Redesigning an antibody Fv against thioredoxin

The binder covered a patch of loops and helix on a thioredoxin from unclassified Agarivorans, where a tryptophan and an arginine lay among polar and aliphatic side chains. All structures and binding effects here were computed, and none was checked by experiment.

Target: MSESLIVICPSCNAGNRLPQSRIGEQAKCGKCSEALFKGEPIDTDEAGFARHIGGELLVIVDFWAPWCGPCKSMAPAYEQVGKQFAHQAQFLKVNTEEQQALAQRYQIRSIPTLMCFKSGKLLGQQAGALPAQAMQQWIEQFV

Starting Fv, numbered sequentially along each chain: VH: QVQLQQSGAELMKPGASVKISCKATGYSLKYSIVAWVKQRPGHGLEWIGEIFPLYGILNYNEKFKGKATFTADTSSNTAYMQLSSLTSEDSAVYYCARRIISEQGLDYWGQGTTLTVSS VL: DIQMTQTTSSLSASLGDRVTISCRASQDIFKQLNWYQQKPDGTVKLLIYYASKLQSGVPSRFSGSGSGTDYSLTISNLEQEDIATYFCQQERKLSETFGGGTKLEIK

Modelled complex:
Amino acid sequence: MSESLIVICPSCNAGNRLPQSRIGEQAKCGKCSEALFKGEPIDTDEAGFARHIGGELLVIVDFWAPWCGPCKSMAPAYEQVGKQFAHQAQFLKVNTEEQQALAQRYQIRSIPTLMCFKSGKLLGQQAGALPAQAMQQWIEQFV
Amino acid sequence: QVQLQQSGAELMKPGASVKISCKATGYSLKYSIVAWVKQRPGHGLEWIGEIFPLYGILNYNEKFKGKATFTADTSSNTAYMQLSSLTSEDSAVYYCARRIISEQGLDYWGQGTTLTVSS
Amino acid sequence: DIQMTQTTSSLSASLGDRVTISCRASQDIFKQLNWYQQKPDGTVKLLIYYASKLQSGVPSRFSGSGSGTDYSLTISNLEQEDIATYFCQQERKLSETFGGGTKLEIK
């Protein structure tokens, strides 16, 4: 099947139309030539966040801060789960120390907090650190 | 040592306003949530709302919107709650309490401020 | 709002007893449940967070358990200083809510 999706480049935020069969494979951005699927979570700012959550893939977002012990303890699980779901979702990281306007907009009152988006719509959120298996189960409800 | 020191007891008339202070020592107020809690005699604890200065977040219990207003002065490390248009139902003990957003629970509480509104 | 219910409002026990205080949430709160002690003088302290984790400086005779909607606080080997009112609190959803409290008295 040749159904296509808009995938947002993690490096330059350009939209790229890909067939469904190319999701998660070695594809390059048509604008900047960087890999579209890096196999690891993407640090982003407000502009990148807005572009990615508006794309057609499922987007998982980790709101965290460098001074947050539980956030740092969760990071390996987030990377592991990100690899598991690389063909289904993009994984973002938002450093709330640097992106305070996003933290205010989404009313982040606990970190880490995971949020799930698709086509600009918030589908769910989960406060608190999760081990990889719980994180996987949480994400599966949206795929 | 973490402490929250609240301003002293208040005796007020109906219709007045009062401002209760909560001075933090031993940590920076900017990086934590300050919650405000009401306790009437013979009643339980009621969450009024919270302020988180770092992100500029204010959350109010719907029951207290228009009644309570939270501010914080990070230079003096002090949080404030103003209660307006006082009635006898505002007579209570009011607490401030801290939550660090990377942890759970209100881990330190102020000593409480007794407000009496006499008609 | 999530309703927090402590069915027992007052409890009498003897020194050395083991007492259990219950708290029920109106919906799953995923262990985002805390316990507080309020002494007669009004002083409030956090005892237990995340349903079962003991706050630093709290005696080990205090313990918490539960999941889903049902939670409990247990005090083993009751001491005179444990005379207080005990409140549960959920922090799963805003507005945060407290149980009605359980006043513990010594016979």

Target Arg109 formed salt bridges with heavy-chain Glu50 and light-chain Glu96. Heavy-chain Tyr55 lay against target Thr96, Gln100, Ala103 and Ile108, while heavy-chain Ile101 made a backbone-to-backbone hydrogen bond with target Ile111. Each variant was compared with the parent sequence, meaning the best design up to that point.

Computed binding for heavy-chain I33Y and N59S was much weaker. Ile33 had rested on target Arg109, while Asn59 only grazed target Gln107 and Arg109. The variant could not be placed reliably, but a bulky tyrosine may have crowded the arginine.

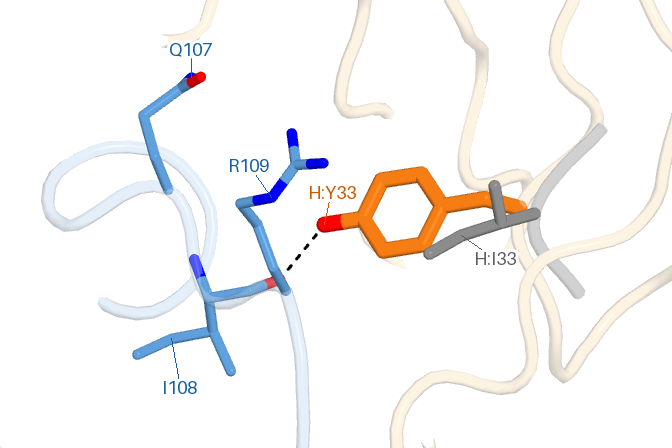
Heavy-chain I33Y, with the old side chain gray, the new one orange, and target Gln107, Ile108 and Arg109 blue. Dashes in these pictures mark polar contacts in a single prediction; the text follows the consensus of the predictions, so the two can differ.

The heavy-chain E50Y and Y55F variant fell far short of the parent sequence in predicted binding. No dependable pose emerged. The replacements removed both a carboxylate paired with target Arg109 and the hydroxyl of a tyrosine hydrogen-bonded to target Thr96; I suspected the lost charge most.

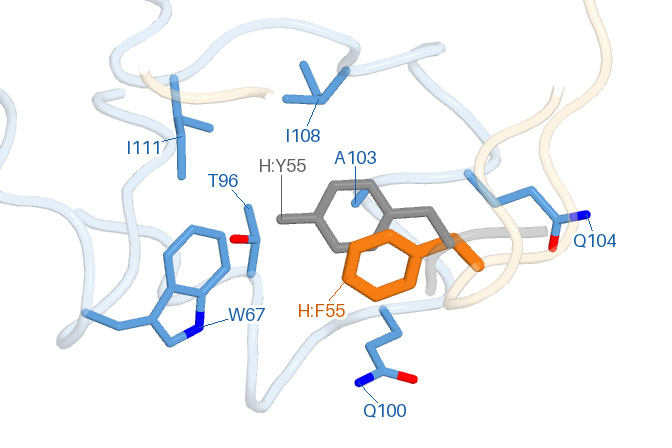
Heavy-chain Y55F overlaid on the parent pose, with target Thr96, Gln100, Ala103 and Ile108.

Heavy-chain S28T and I57R were flagged for a large predicted affinity loss. Ser28 had no lasting contact, but Ile57 had leaned on target Gln107 and Ile108. A long, charged side chain may have suited that packing poorly, though its placement was uncertain.

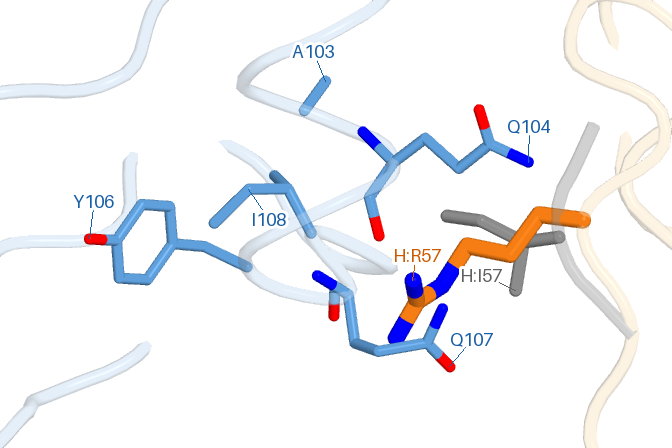
Heavy-chain I57R overlaid on the parent pose, with target Gln104, Gln107 and Ile108.

The heavy-chain E50P and L54P replacements severely compromised modelled affinity, leaving no credible pose. Leu54 had only brushed target Trp67, Glu97 and Gln100. The charge facing target Arg109 was again removed, and the prolines may also have distorted CDR-H2.

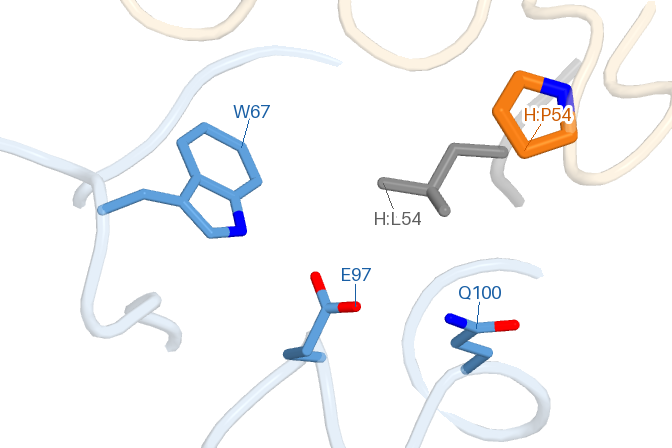
Heavy-chain L54P overlaid on the parent pose, with target Trp67, Glu97 and Gln100.

For heavy-chain Y55L and Q104P, the prediction was far worse, with no settled binding mode. Leucine perhaps could not cover the surface from target Thr96 to Ile108 as the ring had. Heavy-chain Gln104 had no stable contact, but proline there could have reshaped CDR-H3.

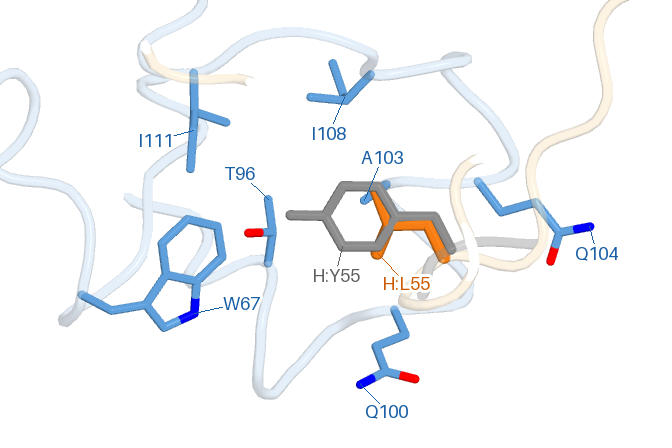
Heavy-chain Y55L, with target Thr96, Gln100, Ala103 and Ile108.

With heavy-chain L54T and light-chain L94W, the complex was expected to be much less stable. Leu54 had been peripheral, whereas Leu94 had pressed against target Arg109. An indole may have been too large there, although no reliable structure was available to show it.

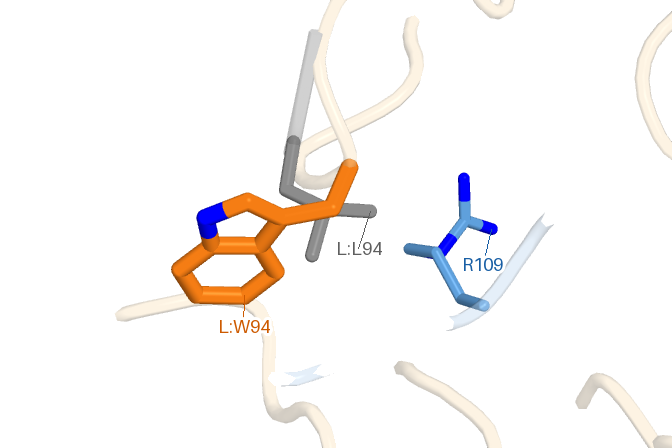
Light-chain L94W overlaid on the parent pose, with target Arg109.

Computed binding for heavy-chain Y31R and Y55F with light-chain K53S was much tighter. Tyr31 had scarcely reached target Glu97, but Arg31 formed a salt bridge with it and lay against target Trp67, a natural setting for a flat, positive guanidinium group. Phe55 gave up the hydrogen bond to target Thr96 but kept the ring's packing, and light-chain position 53 made no lasting contact before or after. The arginine seemed the likeliest cause, though it was not tested alone. All three replacements entered the parent sequence.

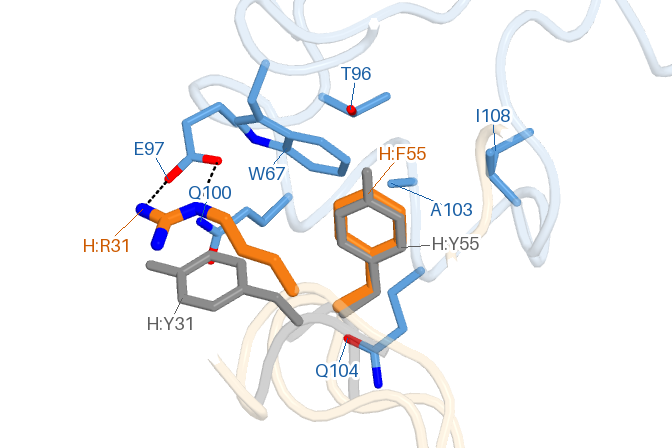
Heavy-chain Y55F and Y31R, with target Trp67, Thr96, Glu97 and Ile108.

The heavy-chain I33V and L54F variant greatly underperformed the new parent sequence in predicted binding. Ile33 had contacted target Arg109, and Leu54 had by now settled against target Gln100. A rigid ring may not have fitted there, but without a trustworthy pose the cause stayed open.

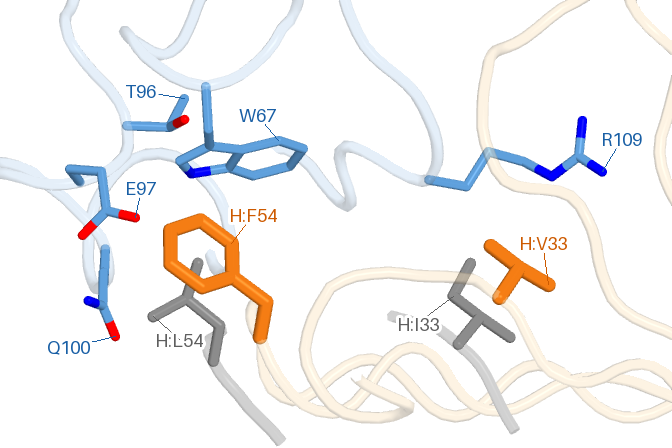
Heavy-chain L54F and I33V, with target Trp67, Gln100 and Arg109.

Heavy-chain L54R, I57L and I101T were flagged for a steep drop in predicted affinity. Leu54 had touched target Gln100, Ile57 target Gln104 and Gln107, and Ile101 target Trp67, Arg109 and Ile111. The new contacts were unclear, but adding charge and polarity plausibly spoiled this packing.

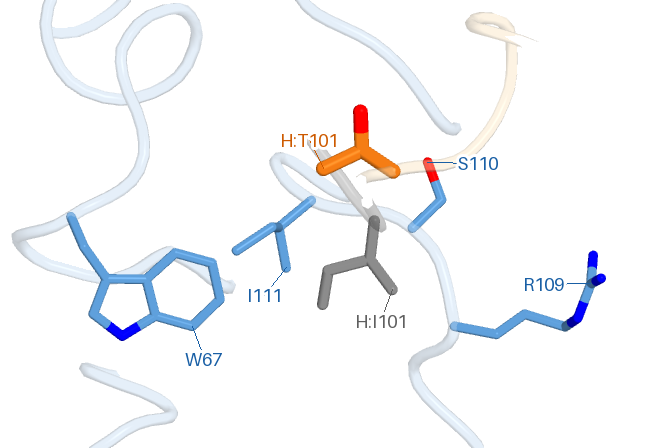
Heavy-chain I101T overlaid on the parent pose, with target Trp67, Arg109 and Ile111.

The heavy-chain F52I and G56S replacements boosted predicted affinity. Phe52 had only skimmed target Ile108, whereas Ile52 packed against target Arg109. Ser56 kept the backbone hydrogen bond to target Gln104, and heavy-chain Ile101 gained contact with target Ser110. The smaller, branched residue may have fitted better beside the arginine, or serine may have steadied the loop. Both were carried forward.

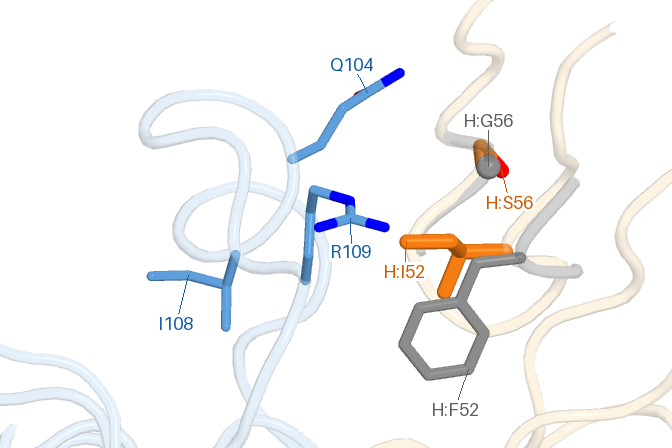
Heavy-chain F52I and G56S, with target Gln104, Ile108 and Arg109.

For heavy-chain R99Y and S102T with light-chain E96S, the computed verdict was far worse. Tyr99 removed a positive charge near target Arg109, and Thr102 added target Ile111 to its contacts with Cys68 and Pro70. Ser96, however, lost the salt bridge to target Arg109, which probably outweighed those apparent gains.

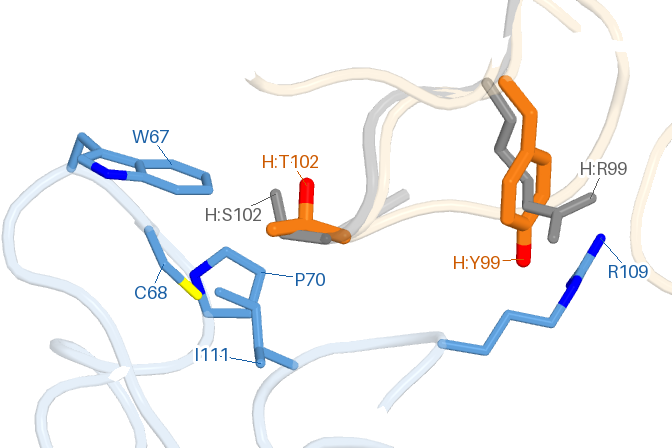
Heavy-chain S102T and R99Y, with target Cys68, Pro70, Arg109 and Ile111.

Given heavy-chain E50D and F55W, the complex was expected to be less stable. Asp50 still paired with target Arg109, and Trp55 kept the ring contacts, reached target Ile111 and hydrogen-bonded to the backbone of target Thr96. Yet heavy-chain Ile101 lost contact with target Arg109. The contacts did not clearly explain the decline; the shorter acid or larger ring may have strained the fit.

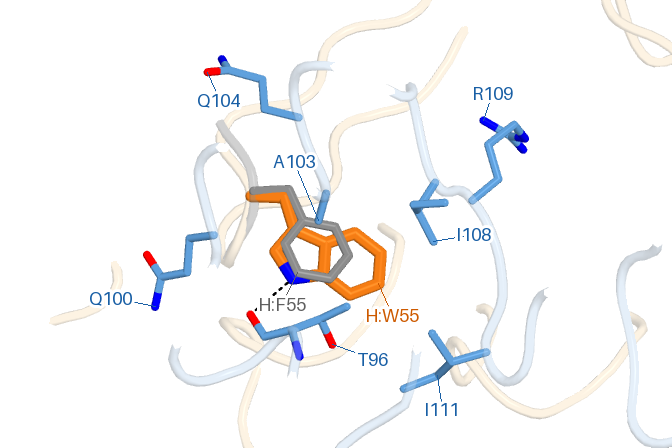
Heavy-chain F55W, with target Thr96, Gln100, Ile108 and Ile111.

Computed binding for heavy-chain L54R and I101F was much weaker, and no convincing pose remained. Arginine replaced the leucine lying on target Gln100, while phenylalanine may have overfilled the space isoleucine had occupied between target Trp67 and the Arg109 to Ile111 stretch.

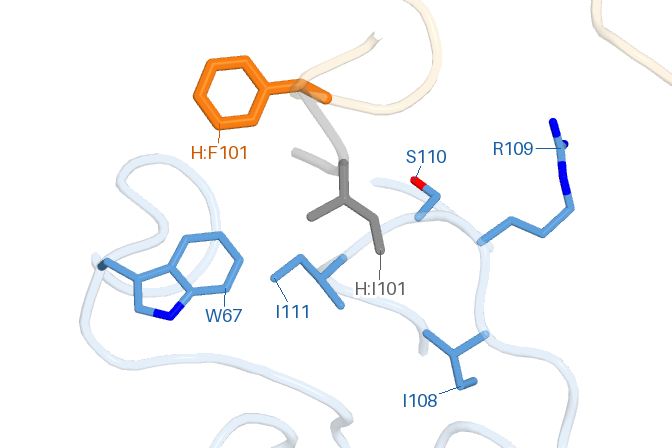
Heavy-chain I101F overlaid on the parent pose, with target Trp67, Arg109, Ser110 and Ile111.

The heavy-chain R31S and I52F variant trailed far behind the parent sequence in predicted binding, with its geometry unresolved. Ile52 had contacted target Arg109, but phenylalanine had been tolerated there earlier. That pointed toward the loss of Arg31, whose hold on target Glu97 and Trp67 a short, neutral serine could hardly reproduce.

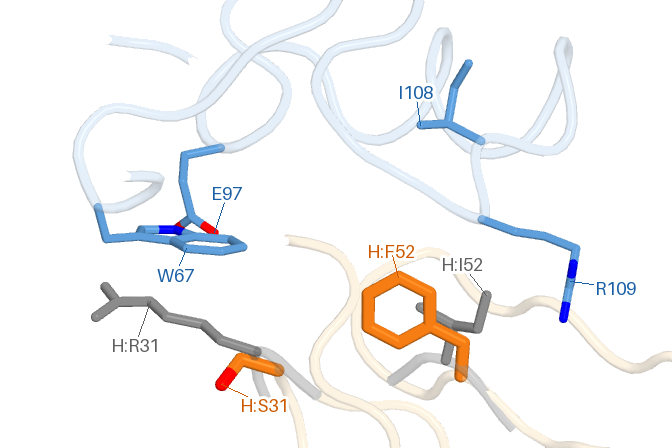
Heavy-chain R31S and I52F, with target Trp67, Glu97 and Arg109.

Heavy-chain I33V and I101L were flagged for a predicted affinity gain. Position 33 by now only grazed target Arg109 with either residue. Leu101 kept the packing against target Trp67 and the backbone hydrogen bond with target Ile111, but no longer packed against target Arg109, Ser110 or Ile111. The contacts did not account for the gain. Both replacements joined the parent sequence.

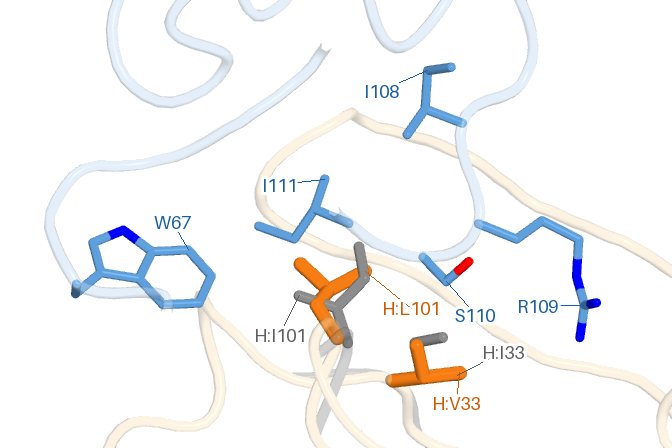
Heavy-chain I101L and I33V, with target Trp67, Arg109 and Ile111.

Heavy-chain F55L with light-chain E91P and L94F sharply compromised modelled affinity. Leu55 traded target Thr96 for Gln100, while Pro91 still brushed target Arg109 and Phe94 still rested on it. Elsewhere, heavy-chain Leu54 gained target Trp67, heavy-chain Leu101 gained target Ser110, and heavy-chain Ser102 lost target Cys68. The missing ring at 55 or an altered CDR-L3 may have shifted the fit.

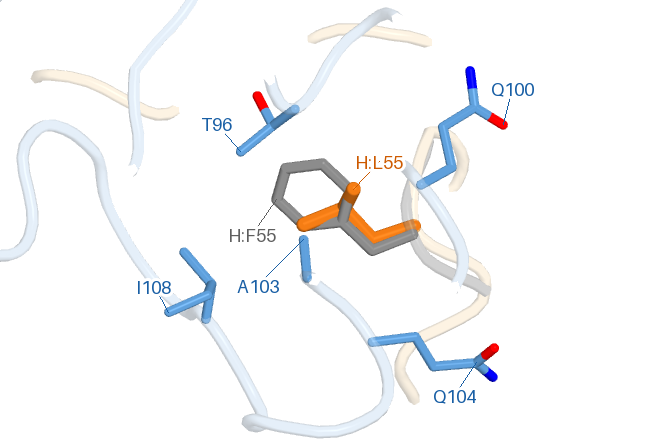
Heavy-chain F55L, with target Thr96, Gln100, Ala103 and Ile108.

The best design carried heavy-chain Y31R, I33V, F52I, Y55F, G56S and I101L with light-chain K53S, and was predicted to bind far better than the start.

Final Fv: VH: QVQLQQSGAELMKPGASVKISCKATGYSLKRSVVAWVKQRPGHGLEWIGEIIPLFSILNYNEKFKGKATFTADTSSNTAYMQLSSLTSEDSAVYYCARRILSEQGLDYWGQGTTLTVSS VL: DIQMTQTTSSLSASLGDRVTISCRASQDIFKQLNWYQQKPDGTVKLLIYYASSLQSGVPSRFSGSGSGTDYSLTISNLEQEDIATYFCQQERKLSETFGGGTKLEIK

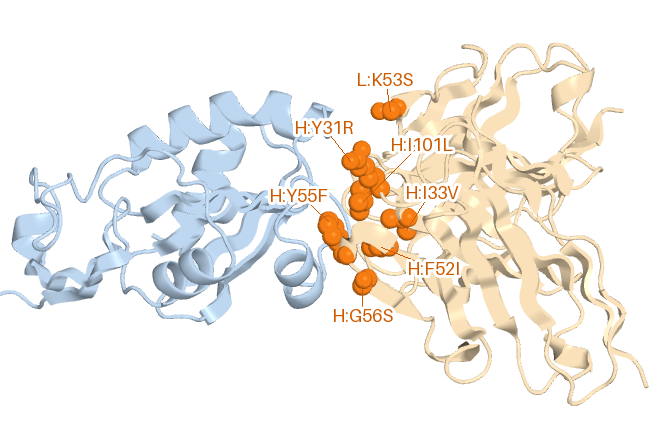
The final complex, with the target pale blue, the binder pale orange and the replaced side chains as orange spheres.

The predictions favored a binder that held target Arg109 with glutamates at heavy-chain 50 and light-chain 96, flanked by aliphatic residues at heavy-chain 52 and light-chain 94. On the heavy chain, they also favored arginine at 31 for target Glu97 and Trp67, a phenyl ring at 55 over target Thr96, Ala103 and Ile108, and modest aliphatic side chains at 33, 54, 57 and 101. Backbone hydrogen bonds from heavy-chain Ser56 and Leu101, and heavy-chain Ser102 against target Cys68 and Pro70, completed the interface. Variants fared poorly when they removed either glutamate, introduced loop prolines, put leucine or tryptophan at heavy-chain 55, or placed aromatic or charged residues at the aliphatic positions. Because replacements always came in groups, each of these preferences remained an inference.